A binder for this site has to cover exposed aromatic and nonpolar side chains while also accommodating the charged groups beside them, which are costly to take out of water without a partner. The site is a mostly helical surface on a bacterial HTH arsR-type domain-containing protein, and the binder is a 116-residue nanobody.

Target sequence: MTPRKYHHPNPDEISLPRVLAALSDPTRLEMICRLADGQEHDSLELADDLPRSTLTYHTRMLREAGMTWTRSEGRACLIRLRREDLDELFPGVLAAVLASADSREAQE

Starting nanobody: QLQLVESGGGLVQAGGSLRLSCTASGSTGLMGWFRQGPGKEREFVAVIFVADGITYYVDSVKGRFTISRDNAKNTLYLQMNSLKSEDTAVYYCAAGASLNSGFDYWGKGTRVTVSS

The predicted pose of the binder on its target:
């Protein structure tokens, strides 16, 4: 099996408009919410009932925007937030997005 | 500053075919097609990542639609076969200037109407 290498932008290549554009999709917003615990997750855990091609498109959009780290481990694709980088680059933005997304799913 | 010019929309009967074109005025790292049907939110249809040529499709069009790009002409195509009434929408060309950008630039859209 050939080791997979994922391209991740350097912090100086990450911009706020691009991060916000990546989050402007309901599927990707849900994926970010599932990653909010800061742990690595198998990519298959990030969405319910998505075909592999659609899932891979969305995870790639998050990765290329600089929002996630992806690594392979065996046949698994493990994903986590680049929380430290995003909080340093855009203080408070990720937290506000997560808080707003959670309030829509909670009873109010 | 990147300009996207779409063409190829029109009226077509169910089961028919149509090809959309979109010409970009400059370099792109990411190009794709989105559509918005009546009363619906805009949805992803197909995308091509320019550096590696890898394509992705929404499941409802897989096997019927083909995205392709002519690098020499900076032109994106969407070949739409076996069209259904559900494919009726305004189709938007979209692009990002670099590999790590989202879709920053959008065309004004071209209407596709599939009559039953």
């Amino acid at each position: 099996m050939t080791p997979r290498k994922y391209h991740h932008p350097n912090p100086d290549e990450i911009s706020l408009p691009r991060v916000l554009a990546a989050l402007s999709d309901p599927t990707r917003l849900e994926m970010i919410c599932r990653l909010a615990d800061g742990q690595e997750h198998d990519s298959l855990e990030l969405a319910d009932d998505l075909p592999r091609s659609t899932l891979t498109y969305h995870t790639r959009m998050l990765r290329e925007a600089g929002m996630t780290w992806t690594r392979s481990e065996g046949r698994a694709c493990l994903i986590r937030l680049r929380r430290e980088d995003l909080d340093e680059l855009f203080p408070g933005v990720l937290a506000a997005v997560l808080a707003s997304a959670d309030s829509r799913e909670a009873q109010e | 500053q990147l300009q996207l010019v779409e063409s190829g929309g029109g009226l077509v009967q169910a089961g028919g075919s149509l090809r959309l074109s979109c010409t970009a005025s400059g370099s792109t790292g990411l190009m794709g097609w989105f559509r918005q049907g009546p009363g619906k939110e805009r949805e992803f249809v197909a995308v091509i990542f320019v550096a590696d040529g890898i394509t992705y499709y929404v499941d409802s069009v897989k096997g019927r639609f083909t995205i392709s790009r002519d690098n020499a002409k900076n032109t994106l195509y969407l070949q739409m076969n076996s069209l259904k009434s559900e494919d009726t929408a305004v189709y938007y060309c979209a692009a990002g200037a670099s590999l790590n950008s989202g879709f920053d630039y959008w065309g004004k859209g071209t209407r596709v109407t599939v009559s039953s």

Residues are numbered sequentially along each chain, not by an antibody scheme. Nothing here has been measured: every structure and every effect on binding is a computed prediction.

In the starting model, the nanobody covers target Tyr57 and Met61 with hydrophobic side chains and forms salt bridges with target Arg18 and Arg60. Each round makes one mutation in the best design so far and ranks the variant against that design.

Problem 1. Binder Val47 rests against target Tyr57. Label the V47F variant as gain, loss or neutral with respect to predicted binding.

Solution. A predicted loss, so Val47 stays. The model cannot place this variant reliably on the target. A phenyl ring is probably too bulky for a space that suits the compact valine.

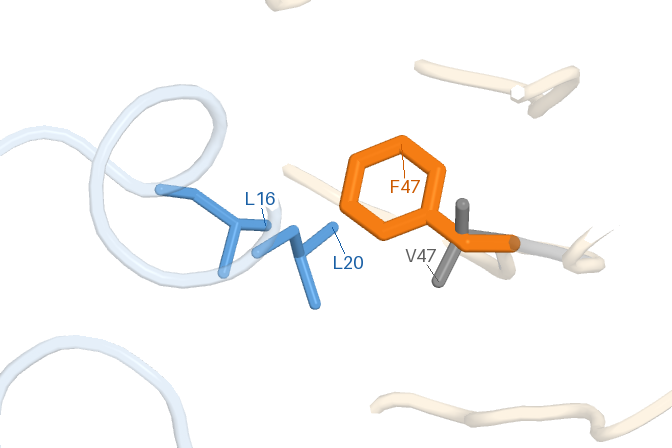
V47F is shown with target Leu16 and Leu20, with the old side chain in gray, the new one in orange and target residues in blue. Throughout, dashed lines are the polar contacts of just the one model drawn; the description keeps to bonds found in a majority of the models.

Problem 2. Binder Asn100 makes a hydrogen bond to the backbone of target Glu13. What is N100G likely to do to modelled binding?

Solution. Likely enhance it, and N100G is carried forward. Gly100 only grazes target Arg18, Glu64 and Ala65, but binder Phe49 gains contact with target Met61. Removing the side chain may let the nanobody settle more comfortably, which could outweigh the lost hydrogen bond.

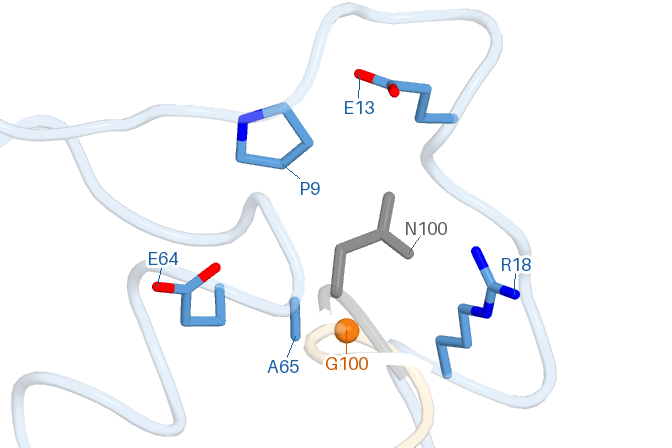
N100G is shown with target Pro9, Glu13, Arg18, Glu64 and Ala65.

Problem 3. Binder Ile54 just brushes target Arg60. Does predicted binding survive I54D intact?

Solution. Yes, it ranks about the same, and with no advantage the mutation is not kept. Asp54 forms a salt bridge with target Arg60. The new charge pair may merely repay the cost of giving up isoleucine.

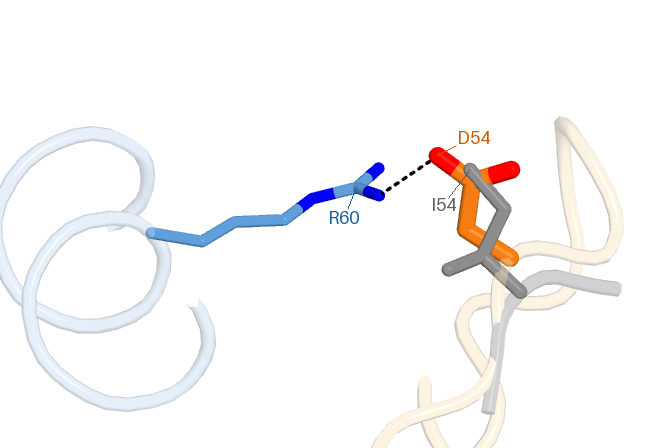
I54D is shown with target Arg60.

Problem 4. Binder Phe49 lies against target Arg60 and Met61. Label F49Y as a predicted gain, loss or neutral change in binding.

Solution. A large predicted loss, and Phe49 stays. No dependable complex emerges. Tyrosine adds only a hydroxyl, which suggests that the tip of the ring has no spare room or no partner for a polar group.

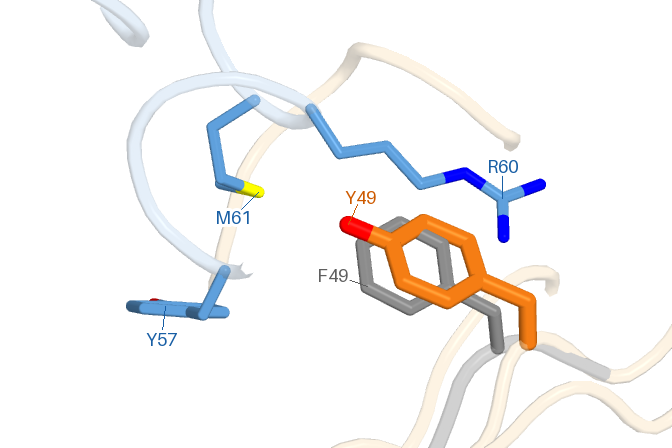
F49Y is shown with target Tyr57, Arg60 and Met61.

Problem 5. Binder Phe103 presses against target Met61. What is F103L expected to do to binding?

Solution. It is expected to diminish it sharply, so Phe103 remains. The variant's position on the target is uncertain. Leucine is still hydrophobic, but it may lack the reach and flat face with which an aromatic ring meets methionine.

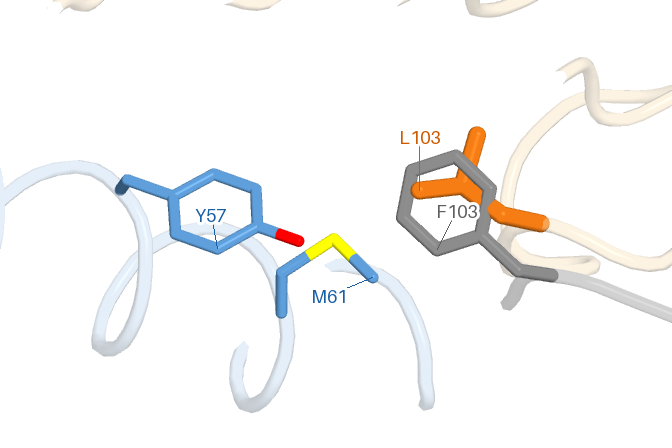
F103L is shown with target Tyr57 and Met61.

Problem 6. Binder Ile54 has only slight contact with target Arg60. Does modelled binding survive I54L intact?

Solution. No, it weakens in the model, and Ile54 stays. Leu54 touches target Arg60 just as lightly, so the contacts do not explain the drop. Since the two residues are isomers, side-chain shape may matter within the nanobody itself.

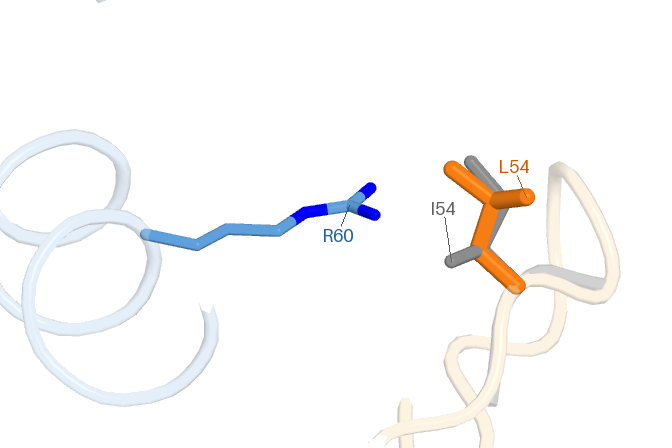
I54L is shown with target Arg60.

Problem 7. Binder Gly100 skims target Arg18, Glu64 and Ala65. Label G100R as gain, loss or neutral for predicted binding.

Solution. A large predicted loss, so glycine is retained. The model finds no convincing way to dock the variant. Arginine could in principle pair with target Glu64, but it probably crowds this spot, and target Arg18 may repel it.

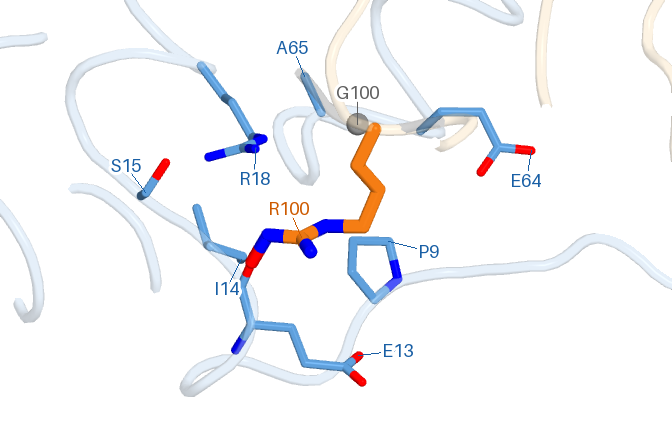
G100R is shown with target residues including Glu13, Arg18, Glu64 and Ala65.

Problem 8. Binder Ile54 sits at the edge of contact with target Arg60. What is I54S likely to do to computed binding?

Solution. Likely diminish it, and the variant is set aside. Ser54 keeps the same marginal contact, which leaves the decline unexplained at the interface. A small polar residue may support this part of the nanobody less well than isoleucine does.

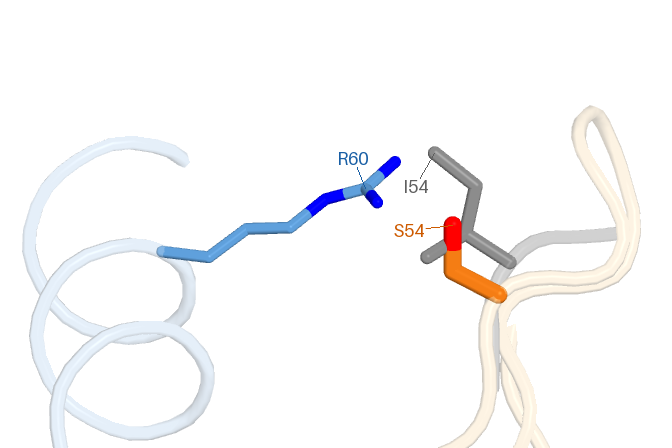
I54S is shown with target Arg60.

Problem 9. Binder Phe49 covers parts of target Arg60 and Met61. Does predicted binding survive F49E intact?

Solution. No, it is predicted to weaken greatly, and Phe49 is kept. The resulting complex is too uncertain to interpret. Although glutamate complements arginine in charge, this position probably needs a nonpolar face against the arginine and methionine side chains.

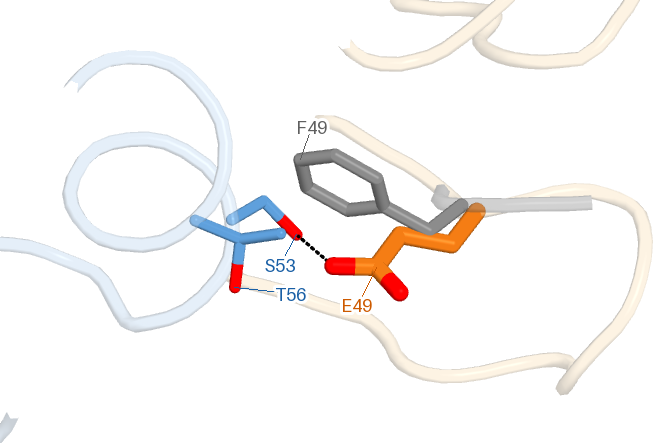
F49E is shown with target Ser53 and Thr56.

Problem 10. In the best design so far, binder Ser101 lightly touches target Arg18 and Ala21. Label S101R as gain, loss or neutral for modelled binding.

Solution. A large modelled loss, so Ser101 stays. No trustworthy bound arrangement appears. The longer side chain may not fit, and its positive charge could be an added burden beside target Arg18.

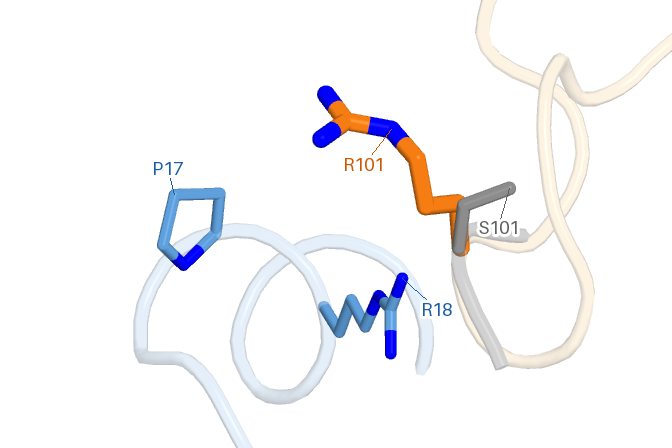
S101R is shown with target Pro17 and Arg18.

Problem 11. Binder Gly100 makes glancing contact with target Arg18, Glu64 and Ala65. What is G100Y expected to do to binding?

Solution. It is expected to diminish it greatly, and Gly100 remains. The model is unsure where this nanobody sits. Glycine now outranks asparagine, arginine and tyrosine, which points to limited room or a backbone shape that glycine adopts most easily.

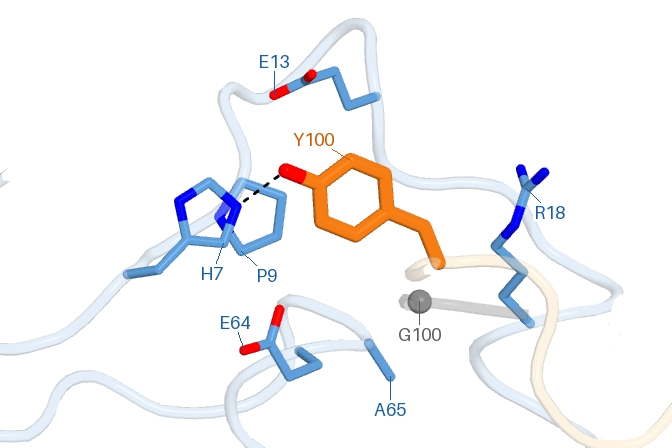
G100Y is shown with target His7, Pro9, Glu13, Arg18, Glu64 and Ala65.

Problem 12. Binder Tyr56 nestles against target Thr56, Tyr57 and Arg60. Does computed binding survive Y56N intact?

Solution. No, it weakens severely in the prediction, so Tyr56 is retained. The variant has no reliable placement. Asparagine can form hydrogen bonds, but it is probably too small to replace a ring that spans this stretch of target helix.

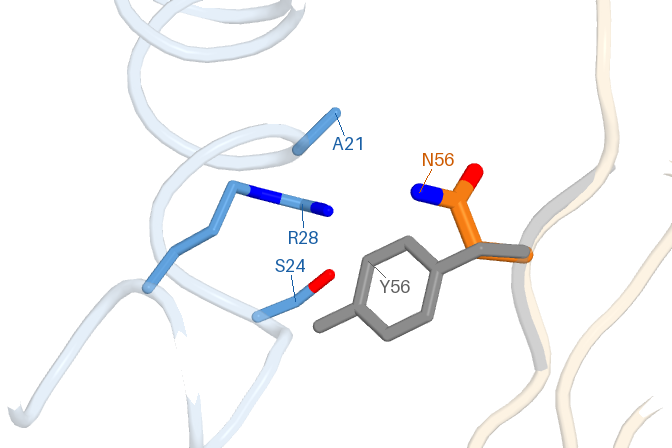
Y56N is shown with target Ala21, Ser24 and Arg28.

Problem 13. Binder Ile54 scarcely reaches target Arg60. Label I54T as a predicted gain, loss or neutral change in binding.

Solution. A predicted loss, and isoleucine stays. The threonine also scarcely reaches target Arg60, while binder Leu99 loses its packing against target Glu64. Isoleucine's particular shape and nonpolar bulk may steady the nanobody, with aspartate breaking even because its salt bridge compensates.

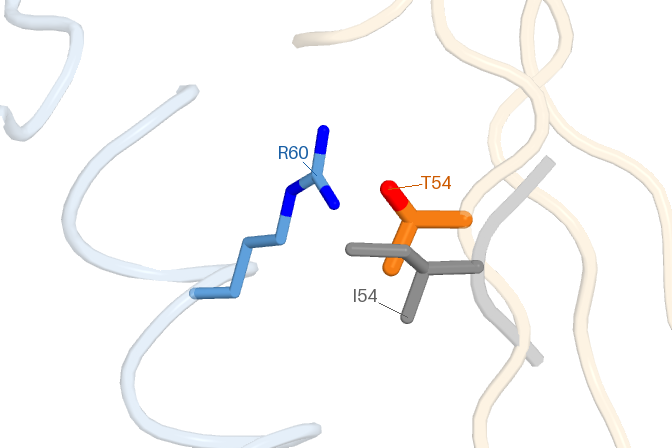
I54T is shown with target Arg60.

Problem 14. Binder Ala97 has no consistent contact with the target. What is A97K likely to do to predicted binding?

Solution. Likely enhance it, making A97K/N100G the best design so far. Lys97 has no consistent target contact either, and binder Phe49 loses its contact with target Met61. The contacts do not account for the gain, though an indirect effect on the binder's loop is possible.

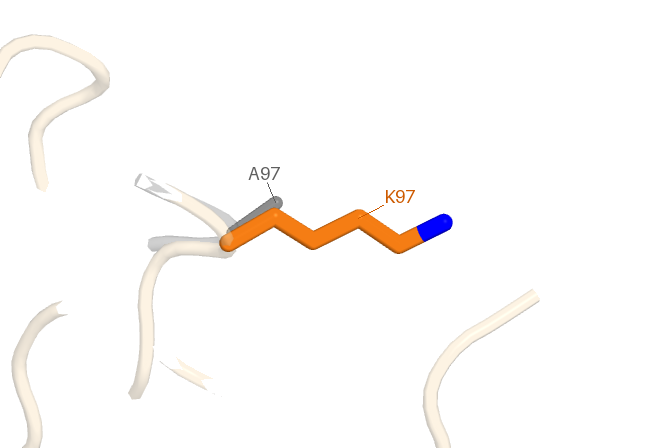
A97K is shown with no target residue close enough to be drawn.

Problem 15. Binder Phe103 now leans on target Tyr57 as well as Met61. Does modelled binding survive F103W intact?

Solution. No, it weakens greatly in the model, and Phe103 stays. Trp103 still meets target Met61 and forms a hydrogen bond with target Tyr57, while binder Phe49 regains target Met61. However, binder Phe44 loses contact with target Thr54, and binder Tyr56 loses a hydrogen bond to target Arg60. The larger ring may win its own contacts by shifting the rest of the interface.

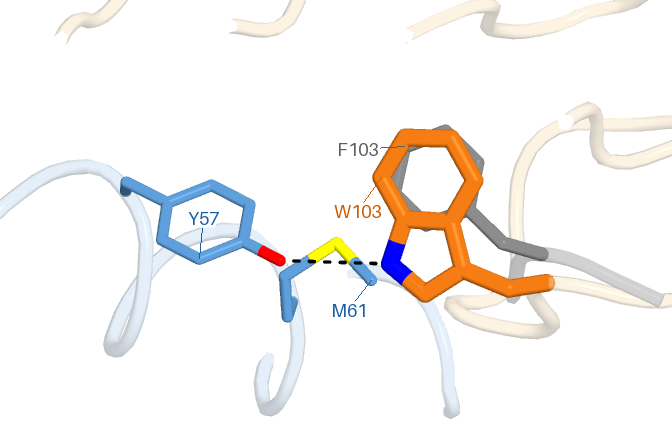
F103W is shown with target Tyr57 and Met61.

Problem 16. Binder Phe49 now rests on target Arg60 alone. Label F49V as gain, loss or neutral for computed binding.

Solution. A large computed loss, so Phe49 remains. The model cannot settle on a bound structure. With tyrosine, glutamate and valine all far behind, the position appears to need both the size and the nonpolar character of a phenyl ring.

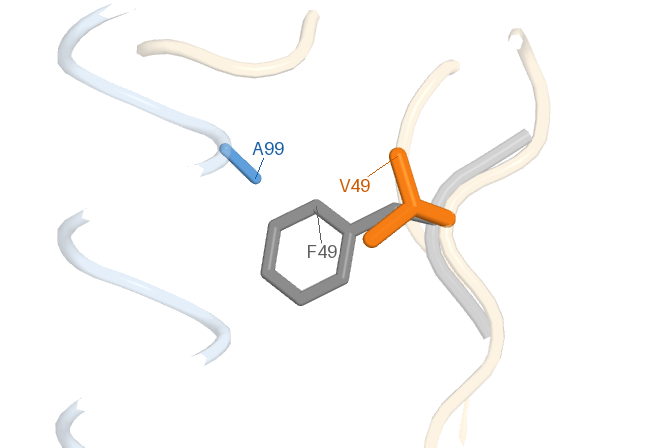
F49V is shown with target Ala99.

Problem 17. Binder Ser101 grazes target Arg18 and Ala21. What is S101Q expected to do to binding?

Solution. It is expected to diminish it sharply, and serine is kept. Gln101 lies more fully against target Arg18, so added contact is a poor guide here. Neutral glutamine and charged arginine both fare badly, suggesting that size is the shared problem.

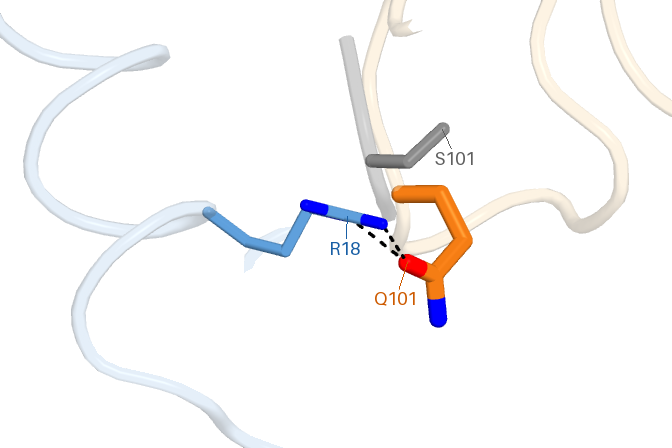
S101Q is shown with target Arg18.

Problem 18. Binder Ala51 makes no lasting contact with the target. Does predicted binding survive A51D intact?

Solution. Yes, and it is predicted to improve, so A51D is carried forward. Asp51 joins binder Asp52 in forming a salt bridge with target Arg60. Arginine can engage more than one carboxylate, and this extra pairing probably comes cheaply because alanine has no steady target contact to give up.

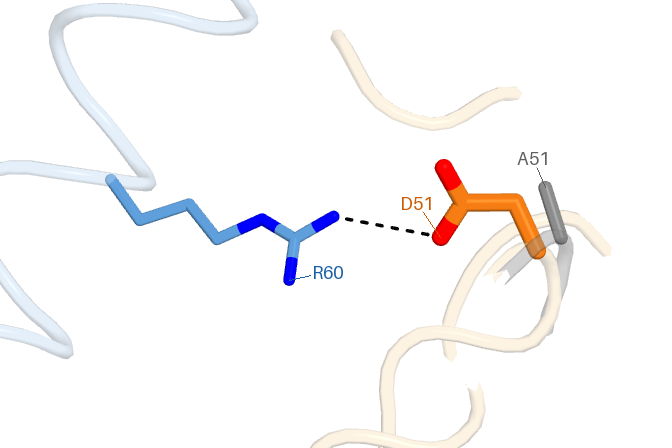
A51D is shown with target Arg60.

Problem 19. Binder Asp52 forms a salt bridge with target Arg60. Label D52E as gain, loss or neutral with respect to predicted binding.

Solution. A large predicted loss, and Asp52 stays. The model offers no credible complex. Glutamate keeps the charge but adds a methylene group, which may carry the carboxylate out of position or disturb the binder's loop.

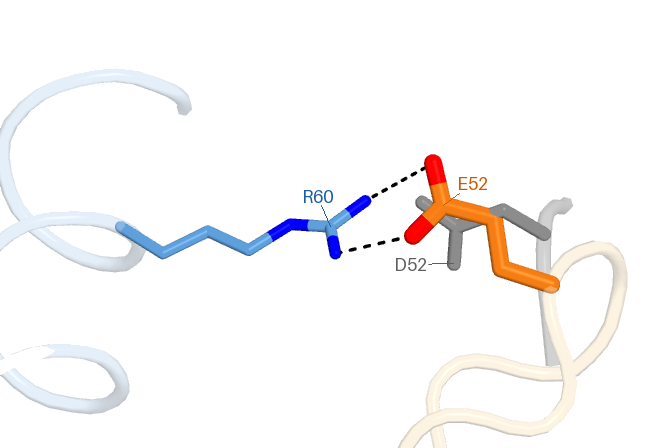
D52E is shown with target Arg60.

The best design overall is A51D/A97K/N100G. It ranks far above the starting nanobody, and its interface is predicted with confidence.

Final nanobody: QLQLVESGGGLVQAGGSLRLSCTASGSTGLMGWFRQGPGKEREFVAVIFVDDGITYYVDSVKGRFTISRDNAKNTLYLQMNSLKSEDTAVYYCAAGKSLGSGFDYWGKGTRVTVSS

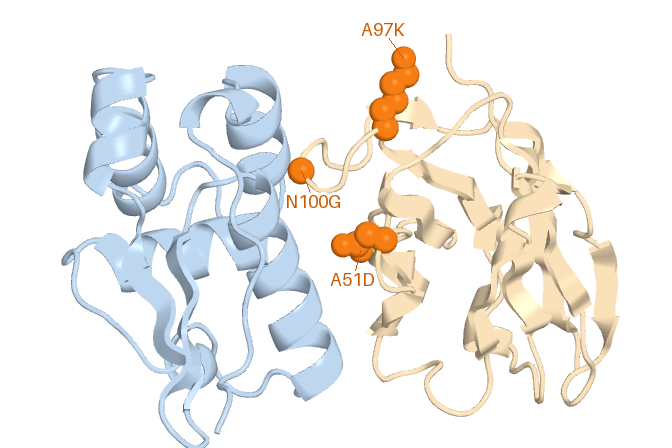
The whole final complex is shown with the target in pale blue, the binder in pale orange and the side chains that differ from the start as orange spheres.

The predictions favor a closely fitted hydrophobic surface over target Tyr57 and Met61. Binder Phe44, Val47 and Tyr56 meet the tyrosine, while binder Leu30 and Phe103 meet the methionine. Among the residues compared, the preferences are a compact valine at binder position 47, a broad ring at 56 and phenylalanine at 103, where both smaller and larger replacements fare badly.

At target Arg60, the models favor packing combined with charge pairing: a plain phenyl ring at binder position 49 and aspartates at 51 and 52. Other contacts in the final model are not tested by mutation. Binder Asp59 lies against target Pro51 and binder Leu99 against target Glu64, while hydrogen bonds link binder Ser98 to target Arg18 and, through backbone, binder Tyr57 to target Ser53.

Binder positions with little or no target contact also count, with the predictions favoring isoleucine or aspartate at 54, lysine at 97, glycine at 100 and serine at 101. They argue against long side chains at 100 and 101, against trading the ring at 49 for a charge, and against assuming that a close chemical relative, as in F49Y or D52E, will fit the same space.